Biochemist: The target is a DUF4402 domain-containing protein from an unclassified Prosthecochloris: MIQKKLIAGIGAAAILAFGGNAFAATSSASATATIQSQMAVTKVTGKDLRFGGFIAGTSGDTVVRIDPNQADAASRTIVSGDATPLGEAVYAFGPAEFTVSGTVGSGFTFSVDESSINITSSANTMTVSDFTVSSSSGTIADGGSSVKVGGNLTISSGQADGSYSGIFNVTANYN

The starting design is a 74-residue minibinder: QEEEEEQQQDPNQSTVTLRGAAAVIVVFSPNSTEEEKKALEEEAKRLEEEMEELDRENEEQQREQQEEARRRRQ

The two are predicted to dock like this:
Amino acid sequence: MIQKKLIAGIGAAAILAFGGNAFAATSSASATATIQSQMAVTKVTGKDLRFGGFIAGTSGDTVVRIDPNQADAASRTIVSGDATPLGEAVYAFGPAEFTVSGTVGSGFTFSVDESSINITSSANTMTVSDFTVSSSSGTIADGGSSVKVGGNLTISSGQADGSYSGIFNVTANYN
Amino acid sequence: QEEEEEQQQDPNQSTVTLRGAAAVIVVFSPNSTEEEKKALEEEAKRLEEEMEELDRENEEQQREQQEEARRRRQ
Repeated sequence: MIQKKLIAGIGAAAILAFGGNAFAATSSASATATIQSQMAVTKVTGKDLRFGGFIAGTSGDTVVRIDPNQADAASRTIVSGDATPLGEAVYAFGPAEFTVSGTVGSGFTFSVDESSINITSSANTMTVSDFTVSSSSGTIADGGSSVKVGGNLTISSGQADGSYSGIFNVTANYN
Repeated sequence: QEEEEEQQQDPNQSTVTLRGAAAVIVVFSPNSTEEEKKALEEEAKRLEEEMEELDRENEEQQREQQEEARRRRQ
């Protein structure tokens, strides 16, 4: 009953060659698909979503973007506002990096769960929003597949001094 | 329906959620003293340690899910 063939059927060897579908089978089939390796998502050490350091501006909000499709040093752009960015040598910046692993050759999807989060230092907050991913889907490669995450940070004028952080969640699925 | 927990415990584990982090290391005023900058650097270092702890928690959670999935296959 483990096989949801298709039942099919086509022969035992053909069944062994098939990849997942629902079960076909019989009504279902995922005999090959149900033998997928367990999926894992790992954050690359040191590769949180990092906006680096800033001197707060004095006039309105500053919006900072991290582009997940650029190398770290090229990833940060000041979209608007007058906060002053500090260079990479002072405080690192760059997209978050994740490795999705599992059955090589299987399709996967990848997304950020939140549309925005607050990051905090003591009682002070800023908002990270507009999360973007380098790939929302792909095929698992030998050794895992890399997906990067960027987003926008809004820094208020006169933002309080501090080291700010917050948590966002990412979800991967086989497809 | 119990899929949220059961999917986390599914032997094939077709869905995985991981906690990541977003960080701005330092915001300070243009008039910050050297003492204030040093205090912010120490705070940023503690923040980095917290992010490393999150990484270890994620790794342990995934290991536990894999062990549970293995037991369920019996």

Where does it sit?

Structural biologist: Binder residues 15 to 24 form a strand that pairs with target residues 164 to 172 and, partway along, with Leu49 and Phe51. The following loop meets target Phe54 and Tyr91, and a helix lies alongside. Every structure and outcome here is computed, not measured. Mutations are always in the binder, and the partners I name are the target's.

Biochemist: What do A21V, A23G and E43T do?

Structural biologist: Ala21 touches Asp48, both alanines pair with the target backbone, and helix residue Glu43 meets Ser163. The variant ranks worse, with no reliable pose to interpret. Glycine's flexibility may loosen the strand.

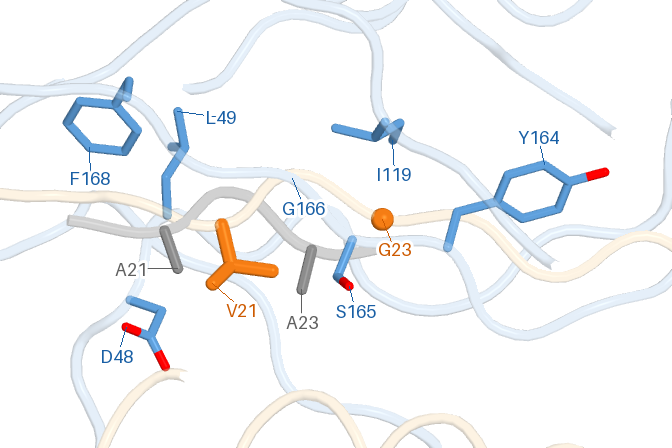
A23G and A21V, overlaid on the earlier pose near target Asp48 and Leu49, with old side chains gray, new ones orange and target residues blue. Each close-up shows one of several predicted models, with close polar atoms joined by dashes; the description keeps to bonds found in a majority of the models.

Biochemist: And V16N, A22V, F28P and R73F?

Structural biologist: Val16 contacts Met39 and Val41, Ala22 meets Leu49 and Phe168, Phe28 bonds to the Phe54 and Ala56 backbone, and Arg73 grazes Gln38. The ranking is about level. Val22 adds Phe51 and Ile119, while Pro28, lacking an amide hydrogen, loses both bonds. Gains and losses may cancel.

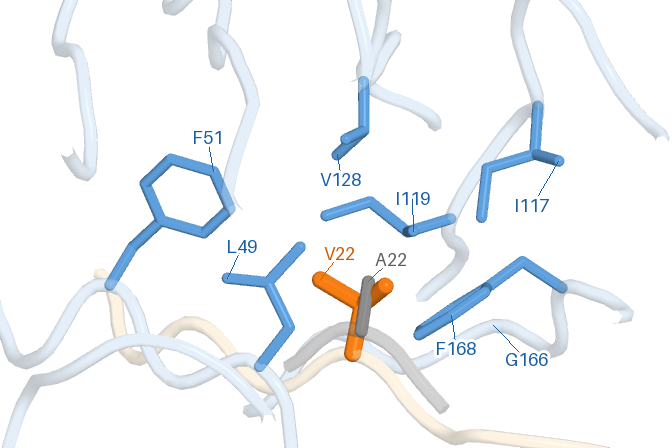
A22V among target Leu49, Phe51, Ile119 and Phe168.

Biochemist: What about G20A, V26P and M51S?

Structural biologist: Gly20 offers only backbone bonding to Phe168, loop residue Val26 touches Tyr91, and Met51 rests against Asp48. This step ranks better, and all three carry forward. Ala20's methyl reaches Phe98 and Phe168, Pro26 adds Leu86, and Ser51 hydrogen-bonds to Asp48. Filling an aromatic pocket and stiffening the loop could both help.

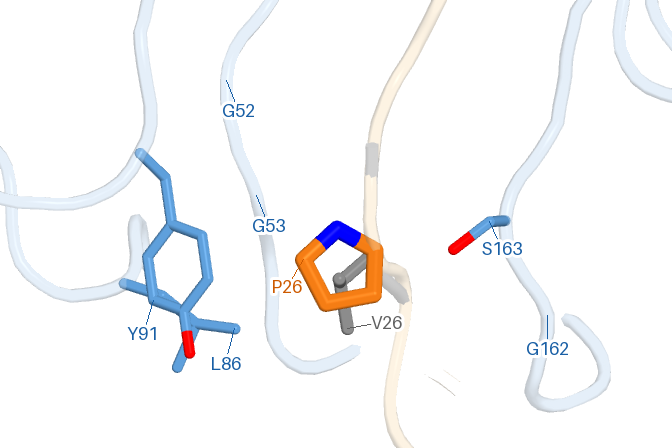
V26P beside target Leu86 and Tyr91.

Biochemist: How do E2I, E3I, E5Q and P26F fare?

Structural biologist: The glutamates have no lasting partners, while Pro26 lies against Leu86 and Tyr91. It ranks worse than the best design so far. Phe26 keeps Tyr91 but not Leu86, so the compact proline may fit more closely.

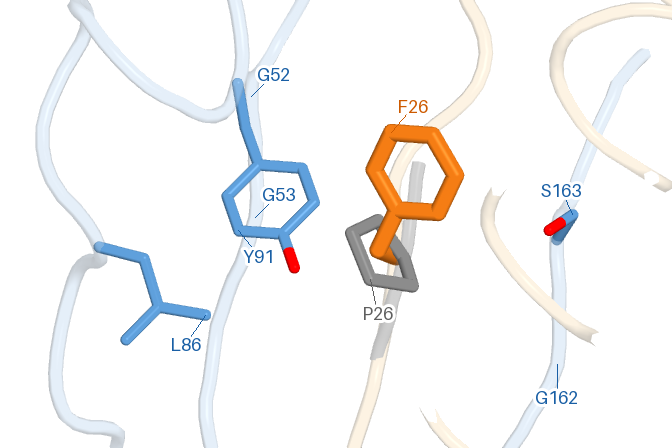
P26F near target Gly53, Leu86 and Tyr91.

Biochemist: Suppose we take E2G, L47F and L54V?

Structural biologist: Glu2 is free, and on the helix Leu47 touches Ser163 while Leu54 brushes Ile167. The result ranks far worse. Phe47 moves to Ser165 and Val54 loses contact, small changes that hardly explain such a drop.

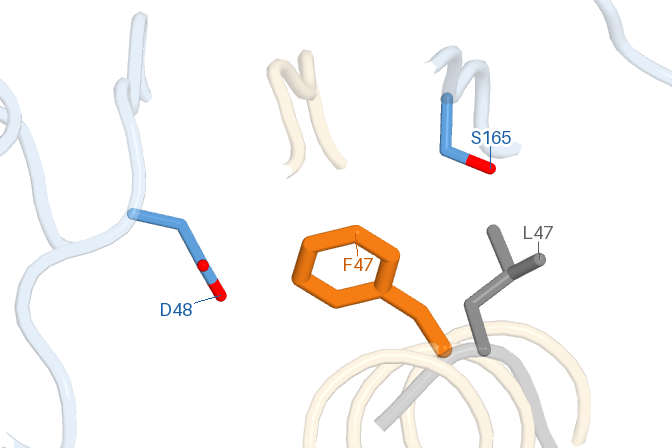
L47F near target Asp48 and Ser165, with the old binder overlaid on the new pose.

Biochemist: What happens with A21H, A23Y, F28Q and D55P?

Structural biologist: Ala21 meets Asp48, Ala23 meets Ser165, Phe28 touches Leu86, and Asp55 forms a salt bridge with Lys43. Together they rank far worse. His21 and Tyr23 keep their strand pairing, but Gln28 loses the Ala56 bond. Pro55 removes the salt bridge and probably distorts the helix.

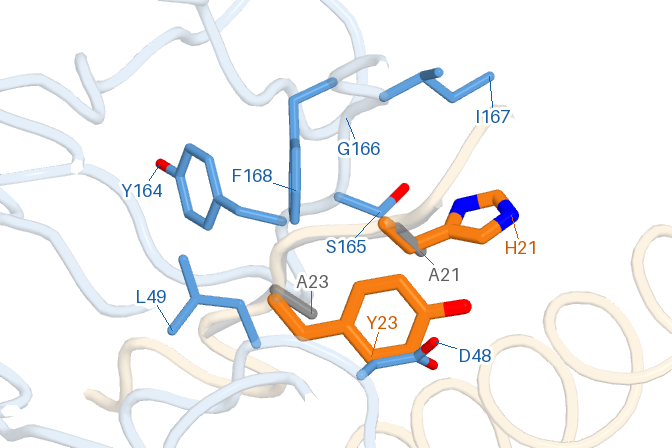
A23Y and A21H near target Asp48, Ser165 and Ile167.

Biochemist: And L18H, A20W and A21K, all in the strand?

Structural biologist: Leu18 nestles among Val41, Phe98 and Val170, Ala20 meets Phe98 and Phe168, and Ala21 pairs with Leu49. This ranks worse. The pose shifts, His18 loses its packing, Trp20 takes over much of that space, and Lys21 no longer pairs with Leu49. Tryptophan is probably too large for alanine's place.

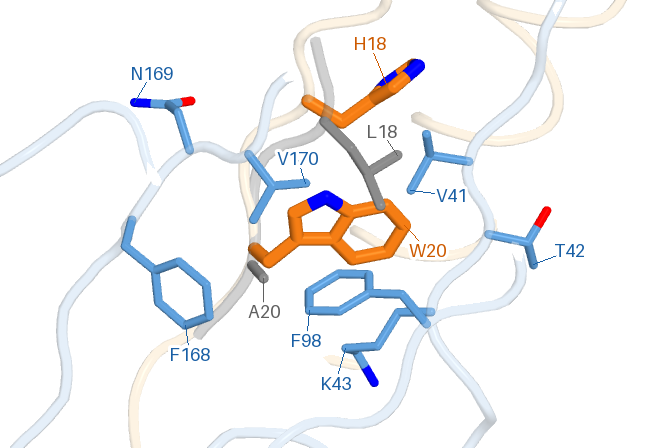
A20W and L18H near target Val41, Phe98 and Val170.

Biochemist: What follows from T15A, A21E, E36D and Q62R?

Structural biologist: Thr15 hydrogen-bonds to Asn173, Ala21 touches Asp48, Glu36 lies near Asp161, and Gln62 bonds to the Val41 backbone. The set ranks far worse. Both hydrogen bonds disappear, and Glu21, despite bonding to Ser165, brings negative charge beside Asp48, a likely repulsion.

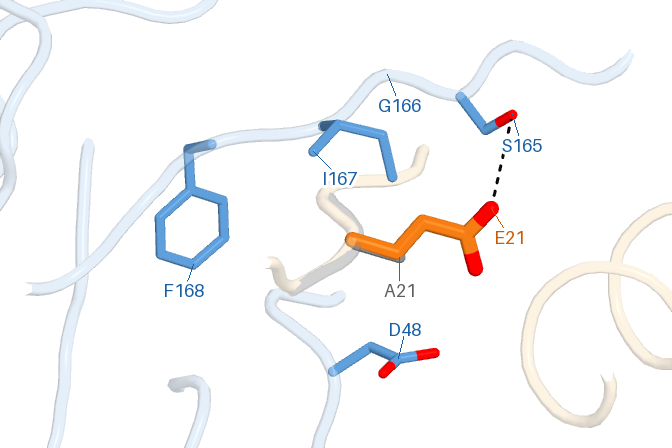
A21E near target Asp48 and Ser165.

Biochemist: How about Q13G, S14K and A23Y?

Structural biologist: Gln13 hydrogen-bonds to Gln38, Ser14 pairs with Tyr174, and Ala23 touches Ser165. That combination ranks worse. Tyr23 gains Arg50 and a hydrogen bond to Asp48, and Lys14 keeps its pairing. Gly13 loses the Gln38 bond, which may outweigh the gain.

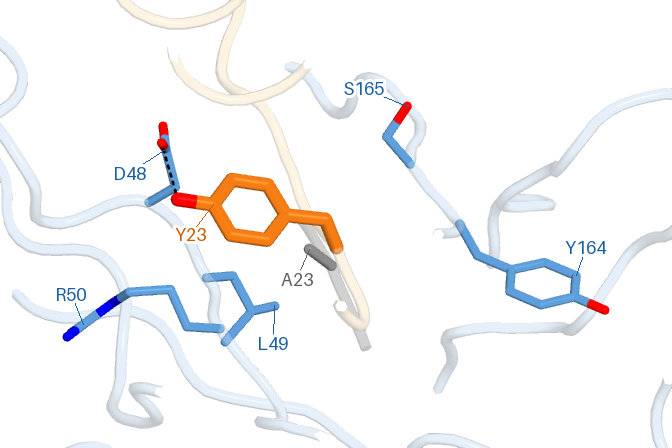
A23Y beside target Asp48, Arg50 and Ser165.

Biochemist: Where do Q1I, V16M, E43H and S51R lead?

Structural biologist: Gln1 is free, Val16 contacts Met39 and Val41, and Glu43 and Ser51 hydrogen-bond to Ser121 and Asp48, respectively. The design ranks far worse. His43 loses Ser121, yet Met16 adds Ala40 and Arg51 forms a salt bridge with Asp48. The contacts leave so large a fall unexplained.

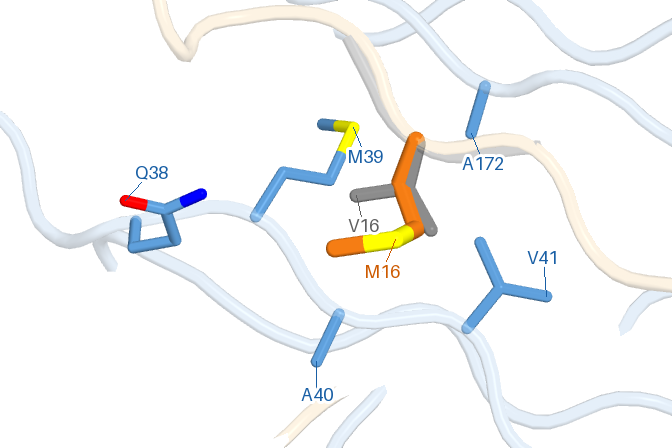
V16M near target Met39, Ala40 and Val41.

Biochemist: And V24I, P26R, E41R and A44H?

Structural biologist: Val24 sits among Phe51, Met126 and Leu153, Pro26 touches Leu86 and Tyr91, Glu41 bonds to Tyr91, and Ala44 skims Ser163. They rank worse. Arg26 and His44 both meet Tyr91, but Ile24 leaves the hydrophobic pocket and pairs with Leu49 instead of Tyr164. The strand seems to slip out of register.

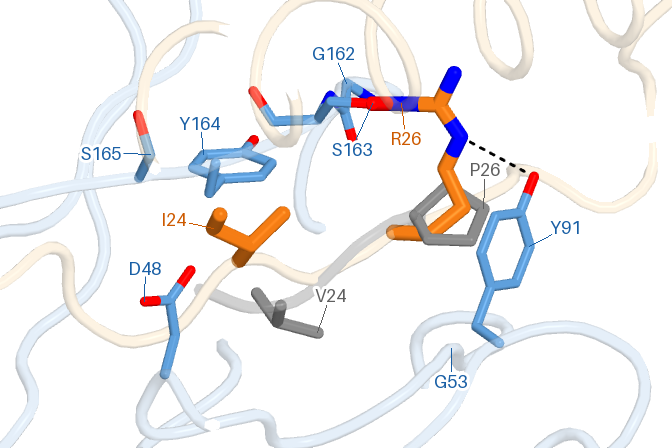
V24I and P26R near target Asp48, Tyr91 and Tyr164.

Biochemist: What of Q1I, L18A and Q66D?

Structural biologist: Gln1 has no partner, Leu18 fills the space by Val41, Phe98 and Val170, and Gln66 contacts Gln38 and Met39. This one ranks far worse. Ala18 retains only part of the packing, probably leaving a cavity, and Asp66 loses both partners.

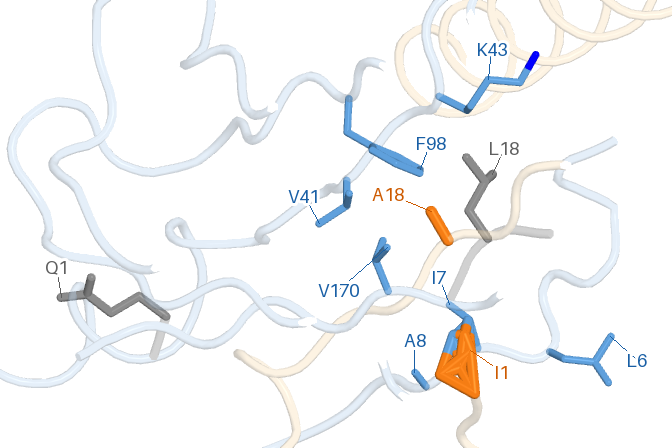
L18A and Q1I, with target Leu6, Ile7, Val41, Phe98 and Val170.

Biochemist: What comes of E4L, A23V, P26L and V27K?

Structural biologist: Glu4 is free, Ala23 touches Ser165, Pro26 meets Leu86 and Tyr91, and Val27 meets Gln159 and Tyr164. The step ranks worse. In a shifted pose, Leu26 and Lys27 roughly swap partners, and binder Phe28 loses its backbone bonds. The pocket by Tyr164 seems to prefer a hydrocarbon side chain to a charge.

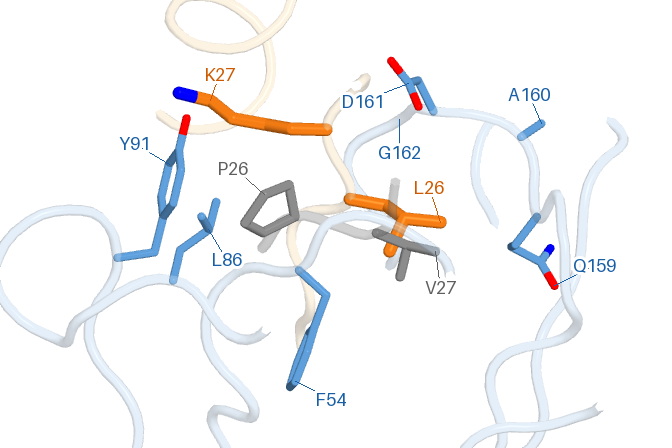
P26L and V27K near target Phe54, Leu86, Tyr91 and Gln159.

Biochemist: And E3P, A21S and V27R?

Structural biologist: Glu3 is free, Ala21 touches Asp48, and Val27 sits against Gln159 and Tyr164. It ranks worse. The pose moves, Ser21 also pairs with Phe51, and Arg27 ends up at Ile55, again suggesting that a charge fits that pocket poorly.

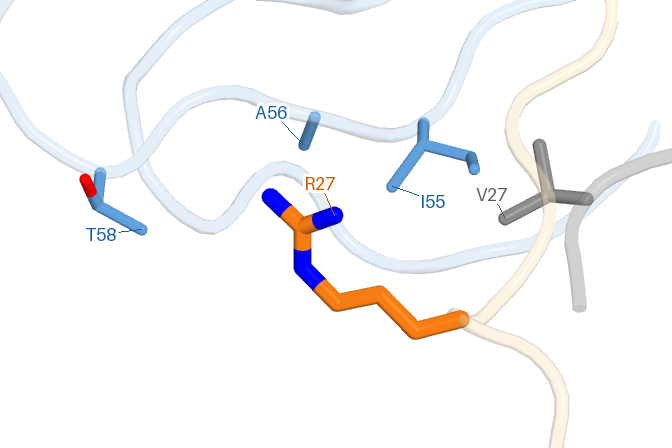
V27R near target Ile55 and Ala56, with the old binder overlaid on the new pose.

Biochemist: How do P11N, A23Y, F28M and E43D compare?

Structural biologist: Pro11 is free, Ala23 touches Ser165, Phe28 meets Leu86, and Glu43 contacts Ser121 and Ser163. This variant ranks better and becomes the best design so far. Tyr23 lies against Arg50 and Ser165 and hydrogen-bonds to Asp48, Met28 keeps Leu86, and Asp43 largely withdraws. Tyrosine plausibly suits this polar surface, but it also appeared in two losing sets, so its own share is uncertain.

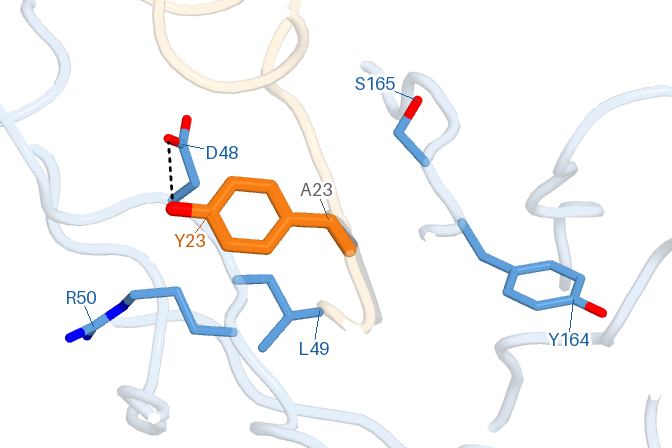
A23Y with target Asp48, Arg50 and Ser165.

Biochemist: What about V27I, L47I and R72Q?

Structural biologist: Val27 touches Gln159, Asp161 and Tyr164, Leu47 meets Ser163 and Ser165, and Arg72 is free. The ranking is better, and all three are kept. Ile27 extends to Met126 and Ile155, while the other two positions show no change in partners. Fuller hydrophobic packing is the likeliest reason.

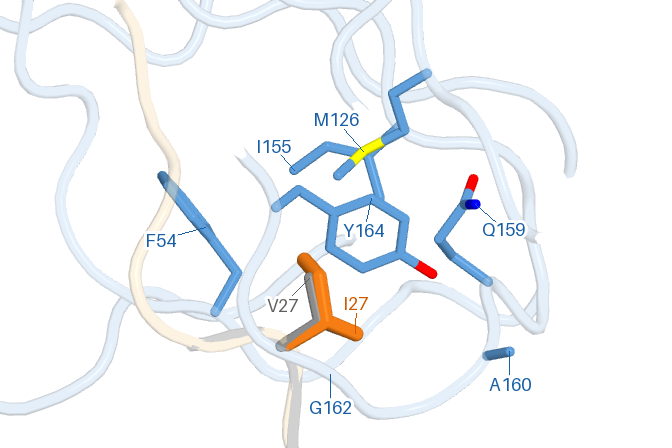
V27I among target Met126, Ile155, Gln159 and Tyr164.

Biochemist: Then V16F, R19T and A22Y?

Structural biologist: Val16 contacts Met39 and Val41, Arg19 lies along Ile167, and Ala22 points toward Leu49 and Phe168. These rank far worse. Phe16 adds Ala40 and Thr19 bonds to Asn169, but Tyr22 loses its pocket and its Gly166 pairing. A space that took valine probably cannot hold a ring.

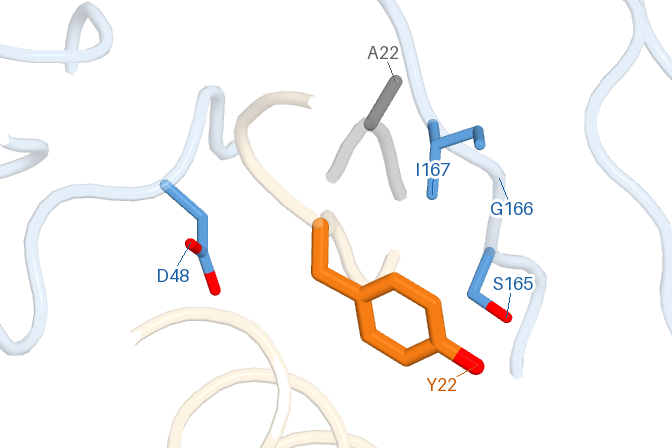
A22Y near target Gly166 and Ile167, with the old binder overlaid on the new pose.

Biochemist: And Q13G, A20G, A21I and M28F?

Structural biologist: Gln13 grazes Gln38 and Met39, Ala20 meets Phe98 and Phe168, Ala21 touches Asp48, and Met28 touches Leu86. The variant ranks worse. Gly13, Ile21 and Phe28 all gain contacts, but Gly20 gives up its aromatic packing, which supports a role for alanine's methyl without isolating it.

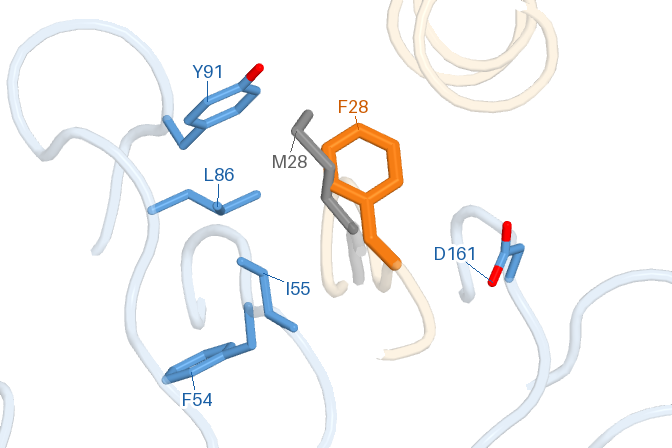
M28F near target Phe54, Ile55 and Leu86.

Biochemist: Which design comes out best overall?

Structural biologist: The one carrying P11N, G20A, A23Y, V26P, V27I, F28M, E43D, L47I, M51S and R72Q. It ranks far better than the start, with a confidently predicted interface: QEEEEEQQQDNNQSTVTLRAAAYVIPIMSPNSTEEEKKALEEDAKRIEEESEELDRENEEQQREQQEEARRQRQ

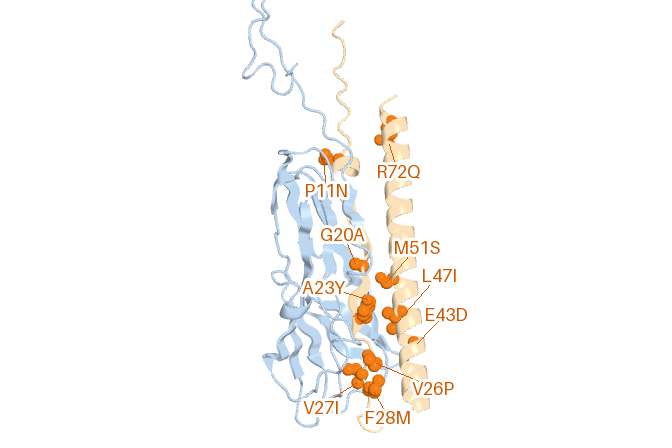
The final complex, with the target pale blue, the binder pale orange and side chains that differ from the start as orange spheres.

Biochemist: So what does this target want from a binder?

Structural biologist: The predictions favor a strand held in register, with hydrophobic side chains sized to their pockets: leucine at binder position 18, alanine at 20, a small residue at 22 and valine at 24. On the other face they favor alanine at 21, and tyrosine at 23 can reach target Asp48 and Arg50. The loop does best with proline at 26 and isoleucine at 27, while Thr15, Ser51, Asp55 and Gln62 supply polar contacts.

They disfavor rings at 20 and 22, a smaller or polar residue at 18, positive charge at 27, an acid at 21 and proline within the helix. Since mutations always came in groups, each preference remains an inference.